# Fitting a helical binder to a DUF1330 protein

A methionine on a helix of our target, a bacterial DUF1330 domain-containing protein, marks a site that also takes in neighbouring strands, a glycine-rich loop and several arginines.

The target: MPNDSRPKGYWVAHVDVHDMERYKDYINANGPVFAEYDARFLVRGGGREVREGQFRSRTVVIEFKDFETAKACYDSMAYQDAKALRDPVSAGDMQIIEGYGE

The starting binder, a 91-residue miniprotein: MSEELEEEIEEIEEELQNVENAFFDIQYMMAQGEFNYEDLSRKLRSYGLDDLIHVVKRAKEGKIEEVMEEVLEILLEKAERLEEKLKELSQ

Modelled complex:
């Protein structure tokens, strides 16, 4: 039986945006990068309820083909250029996580 | 310290979060070429921004991109007002 499904890779981020207008530059720059890596938004802000603990106000979860692809996207020159646009106008925590798989 | 003040701050923070989420969702829709009046209205309702649906309805008479930009400007102004109010209440 061929194994066509490896564990996915994920970016999980919690972000406060300090300048919404300038953050648009990052959004415009990151779109082509995420398309190149076949990234898929699973969570892109939206409604939430905090039940325990504290989290920055905006949650983002992005799915990639696998863990190595998720890391490659982050390390790419194109993403690092986009990241430079968001760094001065946001604060966040972000990690790359391998999904639960078989 | 007043429980009523804490509740007011929480309500404003929740409203600000909804405004910010709407702003970014609409910006992503525009960046991805997703121009759909029904989806825009649905998103505004989901964030409690029903008062902006009249702006969206004008889009049927004009270009949806221009209406989406108008909505983004309104949301940005609303966020700024809510941020100012939070600063005032935090003194």
């Amino acid at each position: 039986m061929p194994n066509d499904s490896r564990p996915k890779g994920y970016w999980v981020a919690h972000v406060d945006v300090h300048d919404m207008e300038r953050y648009k530059d990052y959004i415009n720059a990151n779109g082509p990068v995420f398309a190149e890596y076949d990234a898929r938004f699973l969570v892109r802000g939206g409604g939430r309820e905090v039940r325990e603990g504290q989290f920055r106000s905006r949650t983002v979860v992005i799915e990639f083909k696998d863990f190595e692809t998720a890391k490659a996207c982050y390390d790419s020159m194109a993403y690092q250029d986009a990241k430079a646009l968001r760094d001065p106008v946001s604060a966040g925590d972000m990690q790359i996580i391998e999904g639960y798989g078989e | 310290m007043s429980e009523e003040l804490e509740e007011e701050i929480e309500e404003i923070e929740e409203e600000l979060q909804n405004v910010e989420n709407a702003f970014f969702d609409i910006q992503y829709m525009m960046a991805q070429g997703e121009f759909n009046y029904e989806d825009l209205s649905r998103k505004l309702r989901s964030y409690g921004l029903d008062d902006l649906i009249h702006v969206v309805k004008r889009a049927k008479e004009g270009k949806i991109e221009e209406v989406m930009e108008e909505v983004l400007e309104i949301l940005l102004e609303k966020a700024e007002r809510l941020e100012e109010k939070l600063k005032e209440l935090s003194q």

No experiment stands behind these structures or binding outcomes; all are predictions. Each round makes its swaps in the incumbent, the best binder so far, and is judged against it.

## Helix 1 and the patch around the target's Met20

Q: Say we engineer Q17E and F24L into the binder's first helix. Gain, loss or no real change?

A: A large predicted gain, and both swaps stay. Glu17 trades glutamine's hydrogen bond to the target's Ser57 backbone for a salt bridge with its Arg48. Leu24 keeps phenylalanine's contacts with the target's Val17, Met20, Tyr23 and Arg58, though not Ile27. Nearby, the binder's Asp25 and Glu34 gain salt bridges to target Arg58 and Arg44. Acids plausibly suit this arginine-rich surface, but either swap could be responsible.

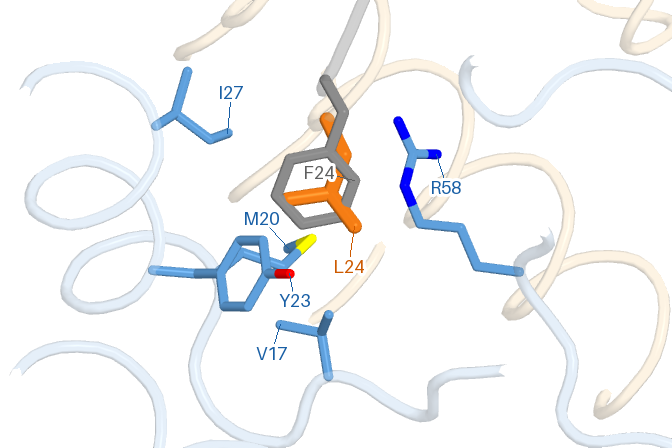
F24L beside Val17, Met20, Tyr23, Ile27 and Arg58, with the old side chain gray, the new one orange and target residues blue. Dashes in these pictures mark polar contacts in a single prediction; a bond that most other predictions lack is treated as absent in the text.

Q: How does the E17H, F23K variant bind compared with the incumbent?

A: Far more weakly, the prediction says. His17 still touches the target's Ser57 but loses the Arg48 salt bridge. The binder's Phe23 rests on target Met20, whereas lysine finds no lasting partner, probably uncovering that greasy side chain.

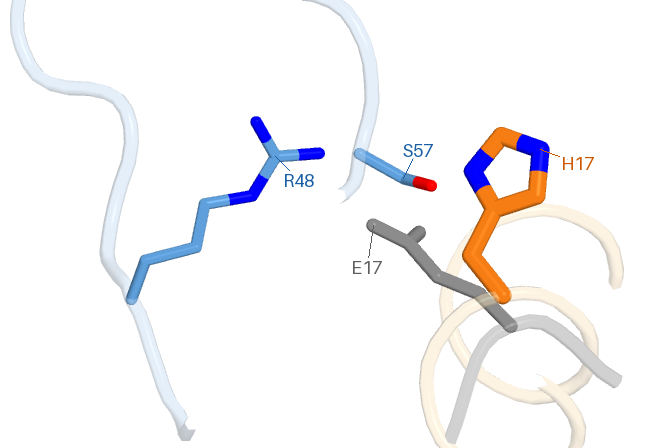
E17H near the target's Arg48 and Ser57.

Q: Introduce L24F and, in helix 4, L76K. What happens to binding?

A: Predicted binding falls sharply, and the binder cannot be placed reliably. The swaps restore a bulky ring at the target's Val17 and Met20 patch and put a charge where leucine touches its Glu21. Without a trustworthy structure, we cannot follow either.

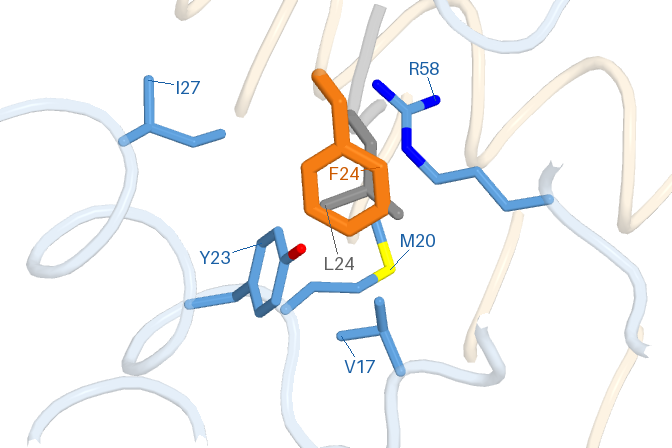
L24F among the target's Val17, Met20, Tyr23, Ile27 and Arg58.

Q: Is the E20K, L72Q variant predicted to bind more strongly?

A: Yes, and it becomes the incumbent. Lys20 lies against the target's Met20, as glutamate does, and adds a hydrogen bond to the backbone of its Val17. Lysine suits both jobs, with a hydrocarbon stem and a donor at the tip. Binder position 72 has no persistent contact either way, though an indirect contribution remains possible.

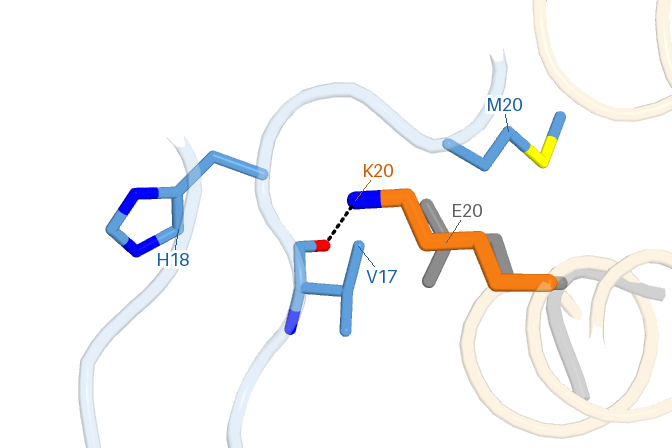
E20K beside the target's Val17, His18 and Met20.

Q: Say we put in E17F and K20F. Gain, loss or no real change?

A: A large predicted loss. In this incumbent, Glu17 simply touches the target's Ser57; Phe17 reaches its Arg48 too. Phe20 keeps contact with target Met20 but cannot make lysine's backbone hydrogen bond. Extra nonpolar surface seems a poor substitute for polar groups here.

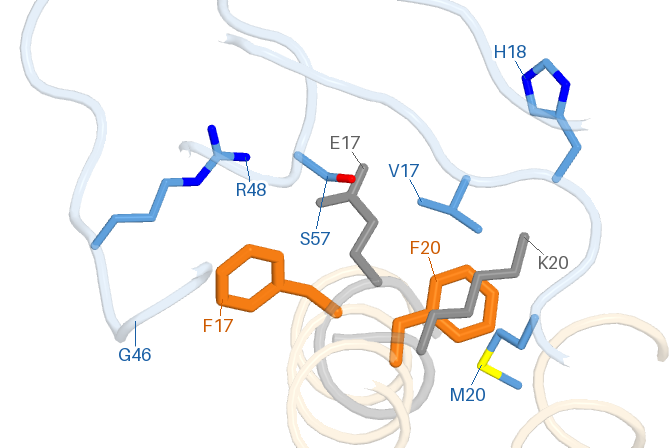
K20F and E17F near the target's Val17, Met20, Arg48 and Ser57.

Q: How does F23Q with Y47F, in helix 2, compare?

A: It is predicted to bind far more weakly, with no dependable placement. The binder gives up the ring lying on the target's Met20 and Lys24, along with the tyrosine hydroxyl that likely makes the hydrogen bond to its Gly46 backbone. Either could matter.

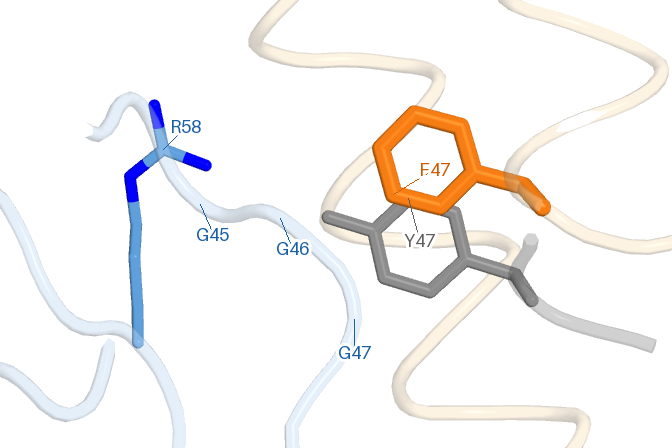
Y47F by the target's Gly45, Gly46, Gly47 and Arg58.

Q: Introduce N21Q and L24N. What happens?

A: Predicted binding drops steeply, and the docking is uncertain. The binder's Asn21 hydrogen-bonds to the target's Ser57 backbone and Arg58, so a longer amide may overshoot. Asparagine at 24 would put a polar group against the target's largely nonpolar patch.

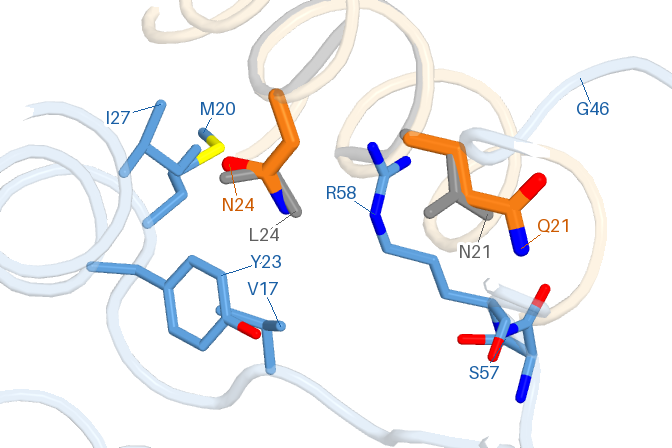
L24N and N21Q, laid onto the earlier pose, near the target's Val17, Met20, Tyr23, Ser57 and Arg58.

## The target's Phe41 and glycine loop

Q: Is the Q32Y, E73K variant predicted to bind more strongly?

A: Yes, and both swaps carry forward. At the far end of helix 1, Gln32 only grazes the target's Gly31 and Arg44. Tyrosine settles against its Gly31 and Phe41 and hydrogen-bonds to its Asn30; glycine's lack of a side chain presumably leaves room for the ring. Binder position 73 makes no lasting contact, so Tyr32 is the likelier cause, though it is not tested alone.

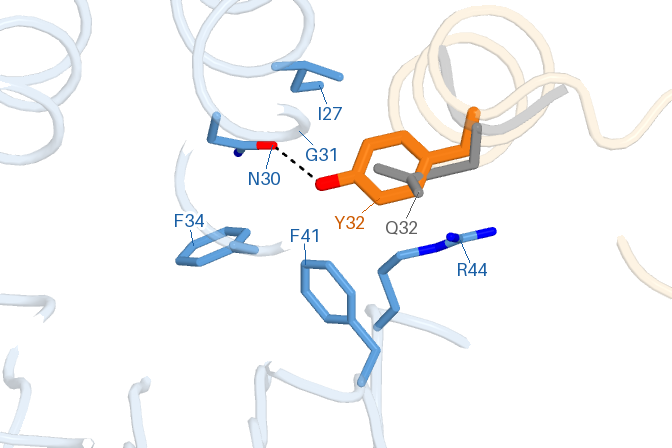
Q32Y near the target's Asn30, Gly31, Phe41 and Arg44.

Q: Say we engineer A31E and Y47H. Gain, loss or no real change?

A: A large computed loss. The binder's Ala31 just brushes the target's Ile27 and Asn28, and glutamate presses against both, bringing charge beside a nonpolar residue. His47 still touches target Gly46 but loses the backbone hydrogen bond, perhaps for lack of reach.

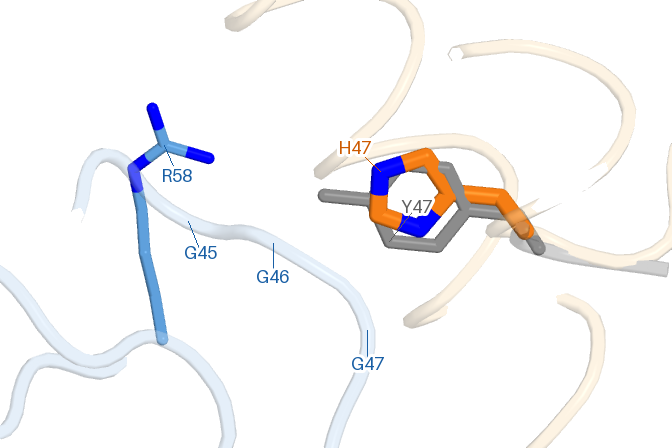
Y47H by the target's Gly45, Gly46, Gly47 and Arg58.

Q: How does the N21F, Y32W variant compare?

A: It is expected to bind far more weakly. Phe21 touches the target's Ser57 and Arg58 without asparagine's hydrogen bonds. Trp32 contacts its Phe34 and Phe41 but gives up Gly31 and the bond to Asn30. The binder's Tyr28 and Tyr47 lose hydrogen bonds too, suggesting that bulk disturbs the polar fit.

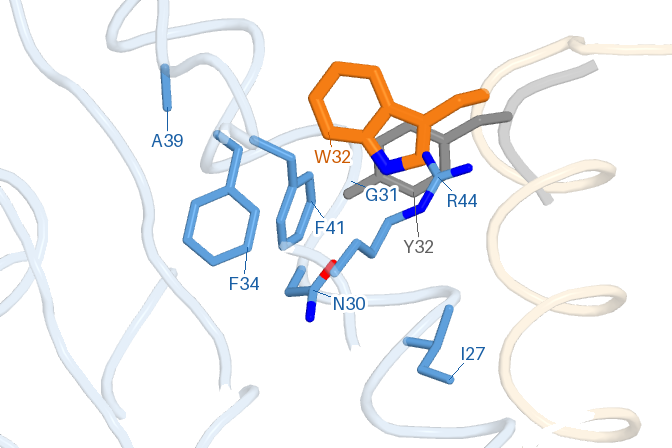
Y32W near the target's Asn30, Gly31, Phe34 and Phe41.

## The binding face of helix 1

Q: Introduce E17K and F23L. What happens to binding?

A: It is predicted to decrease greatly. Lys17 keeps contact with the target's Ser57 but brings positive charge near its Arg48. Leu23 covers target Met20 yet misses Lys24, which the broader ring reaches. The binder's Lys20 also loses its backbone hydrogen bond.

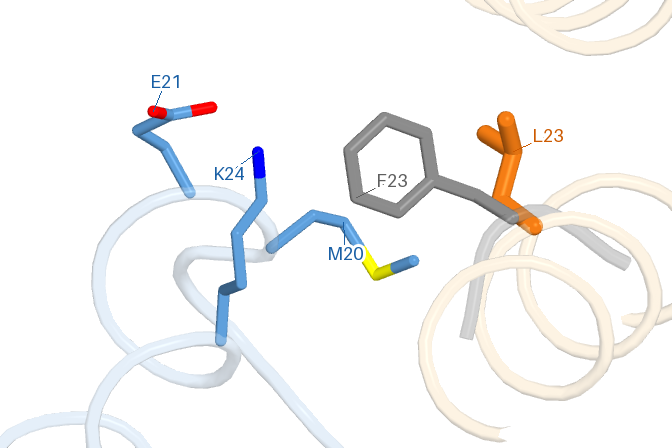
F23L beside the target's Met20, Glu21 and Lys24.

Q: Is the Q27N, M29Q variant predicted to bind more strongly?

A: No, far more weakly, and without a credible binding position. The binder's Gln27 lies along the target's Lys24 and Ile27 and hydrogen-bonds to its Asn28; asparagine may be too short. Binder Met29 only skims target Arg44, so contacts say little about that swap.

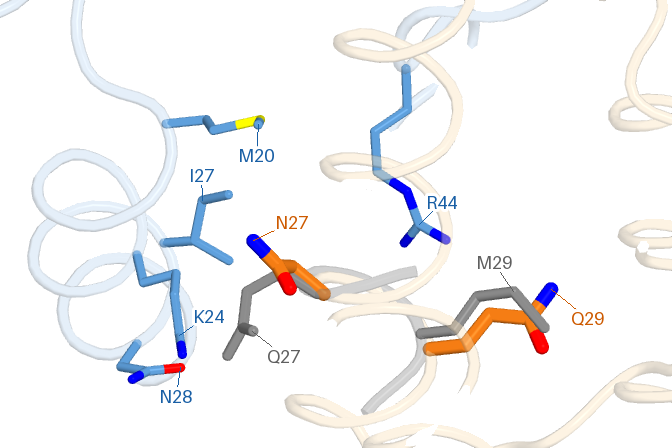
Q27N and M29Q, laid onto the earlier pose, near the target's Lys24, Ile27, Asn28 and Arg44.

Q: Say we make L24F and Y32Q, restoring both starting residues. Gain, loss or no real change?

A: A predicted loss. Phe24 touches the same target residues as leucine, while Gln32 gives up tyrosine's hold on the target's Asn30, Gly31 and Phe41. The binder's Asp25 switches from target Arg58 to Arg44, and its Glu34 loses its salt bridge. The ring at 24 evidently fits, but may shift its neighbours.

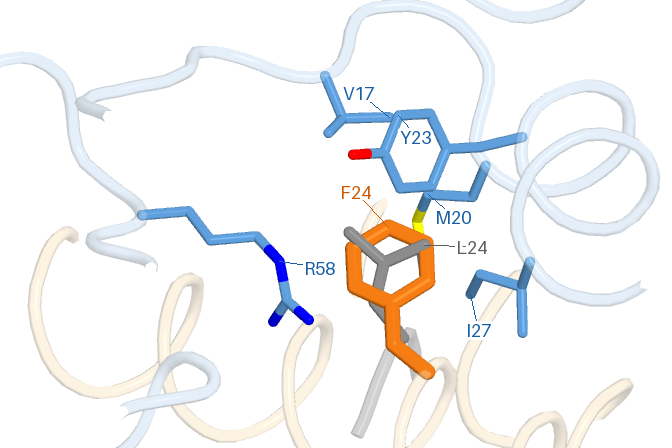
L24F against the target's Val17, Met20, Tyr23, Ile27 and Arg58.

Q: How does N21W with K43Q compare?

A: Modelled binding is far weaker. Trp21 spreads over the target's Val17, Ser57 and Arg58 but forfeits asparagine's hydrogen bonds, as phenylalanine does. In helix 2, Lys43 has only glancing contact with target Arg44 and Gly46, and glutamine has nothing steady. Position 21 is the stronger suspect.

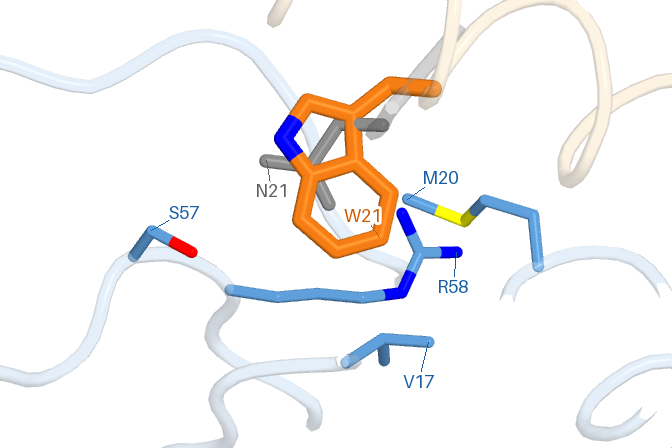
N21W near the target's Val17, Met20, Ser57 and Arg58.

Q: Introduce K20M and D25E. What happens?

A: Predicted binding decreases greatly. The binder's new methionine still meets the target's Met20 but cannot bond to its Val17 backbone. Asp25 holds the target's Gly46 backbone and Arg58, whereas the longer glutamate merely leans on its Arg44. Keeping the charge does not keep the geometry.

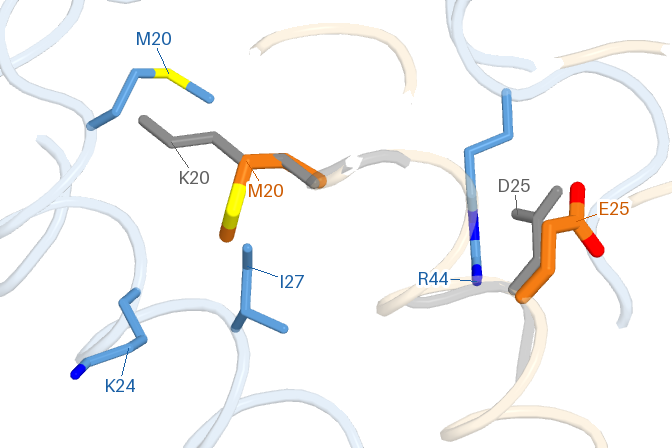
K20M and D25E near the target's Met20, Lys24, Ile27 and Arg44, with the old binder laid onto the new pose.

Q: Is the Q27T, Y28I variant predicted to bind more strongly?

A: No, more weakly. Thr27 retains the target's Lys24 and Ile27 but loses the hydrogen bond to Asn28. Ile28 retains its Ile27 and Arg44 but loses Phe41 and the bond to Asn30. These shorter side chains appear to preserve the nearer contacts only.

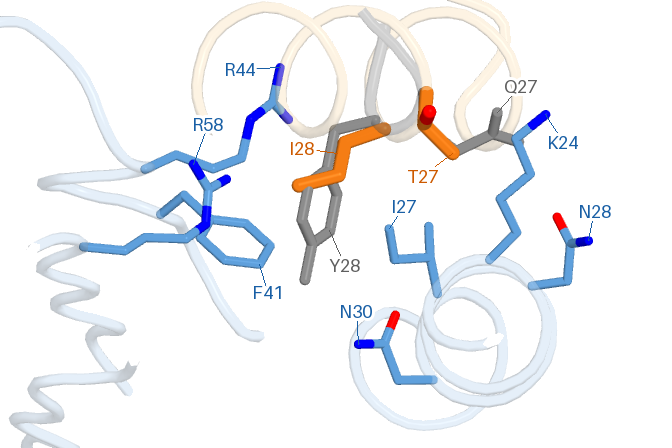
Y28I and Q27T near the target's Lys24, Ile27, Asn28, Asn30, Phe41 and Arg44.

## Helix 4 and the flanks of the site

Q: Say we engineer L24K and L76R. Gain, loss or no real change?

A: A large predicted loss, with no reliable complex. Both binder leucines touch the target's Met20. Lysine would put charge into that nonpolar patch, close to target Arg58, and arginine would replace a compact hydrophobic cover.

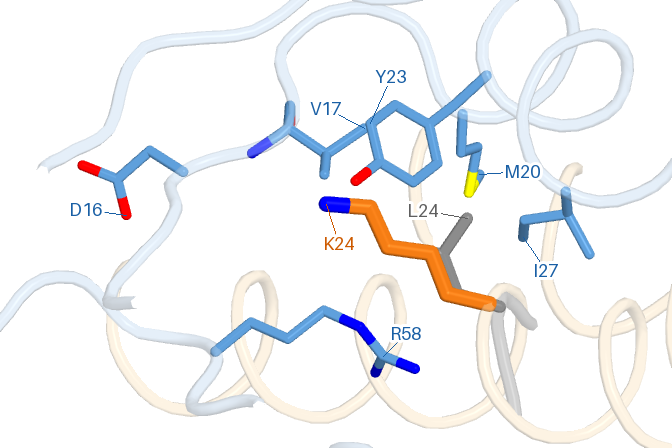
L24K, laid onto the earlier pose, among the target's Val17, Met20, Tyr23, Ile27 and Arg58.

Q: How does the N21Q, L76R variant compare?

A: It is predicted to bind far more weakly, and its position is unresolved. Arg76 might seem a natural partner for the target's Glu21, but it replaces leucine against Met20, while Gln21 lengthens a hydrogen-bonding side chain. Each swap also appears in another poorly predicted pair, so neither can be blamed alone.

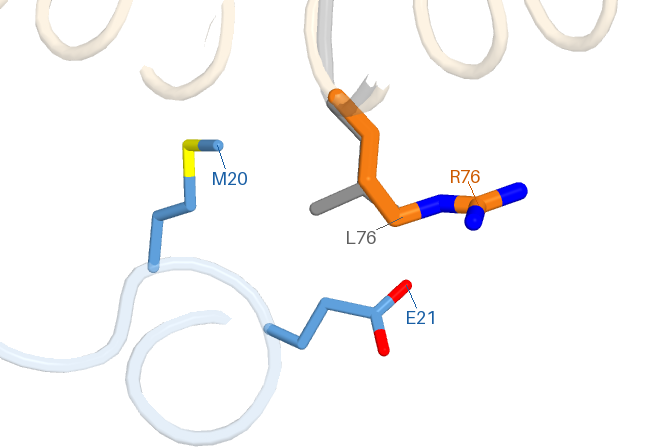
L76R, laid onto the earlier pose, beside the target's Met20 and Glu21.

Q: Introduce E17M and Y32E. What happens to binding?

A: Predicted binding decreases. Met17 keeps contact with the target's Ser57 but drops the charge. Glu32 abandons tyrosine's contacts for a salt bridge with target Arg44, while the binder's Glu34 loses its own bridge to that arginine. The new pairing seems only to replace an existing one.

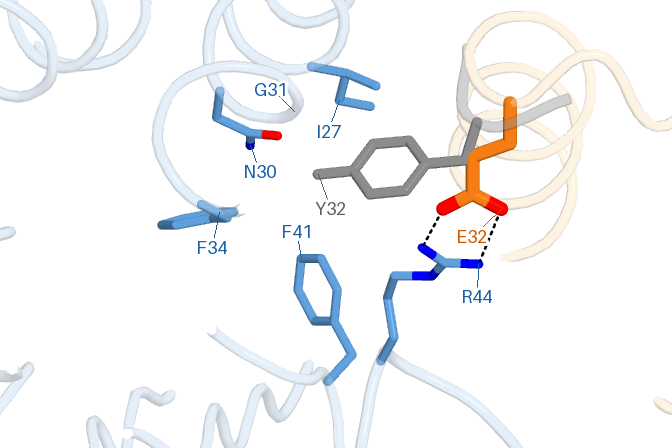
Y32E near the target's Asn30, Gly31, Phe41 and Arg44.

## The whole interface

The best design is the incumbent from round eight, carrying Q17E, E20K, F24L, Q32Y, L72Q and E73K. It has a confidently modelled interface and is predicted to bind far better than the start.

Its sequence: MSEELEEEIEEIEEELENVKNAFLDIQYMMAYGEFNYEDLSRKLRSYGLDDLIHVVKRAKEGKIEEVMEEVQKILLEKAERLEEKLKELSQ

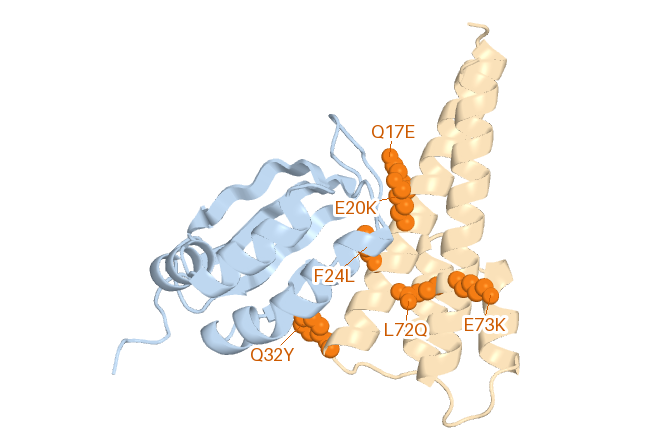
The final complex, with the target pale blue, the binder pale orange and side chains that differ from the start as orange spheres.

What does this target want? Because the swaps come in pairs, single-position preferences are inferences. The predictions favor nonpolar cover around the target's Met20, supplied by the binder's Leu24, Phe23 and Leu76. They favor tyrosines at binder positions 28 and 32, which offer rings to target Phe41 and hydrogen bonds to Asn30, and at 47, which bonds to the glycine loop.

Around these, they favor polar side chains of matching length: binder Lys20 for the target's Val17 backbone, Asn21 and Asp25 for the region around its Arg58, and Gln27 for its Asn28. Glutamates at binder positions 17 and 34 suit the nearby arginines.

The predictions advise against polar or charged replacements for the nonpolar cover, large rings at binder positions 20 and 21, and changes of length that sacrifice a hydrogen bond, even when charge is preserved.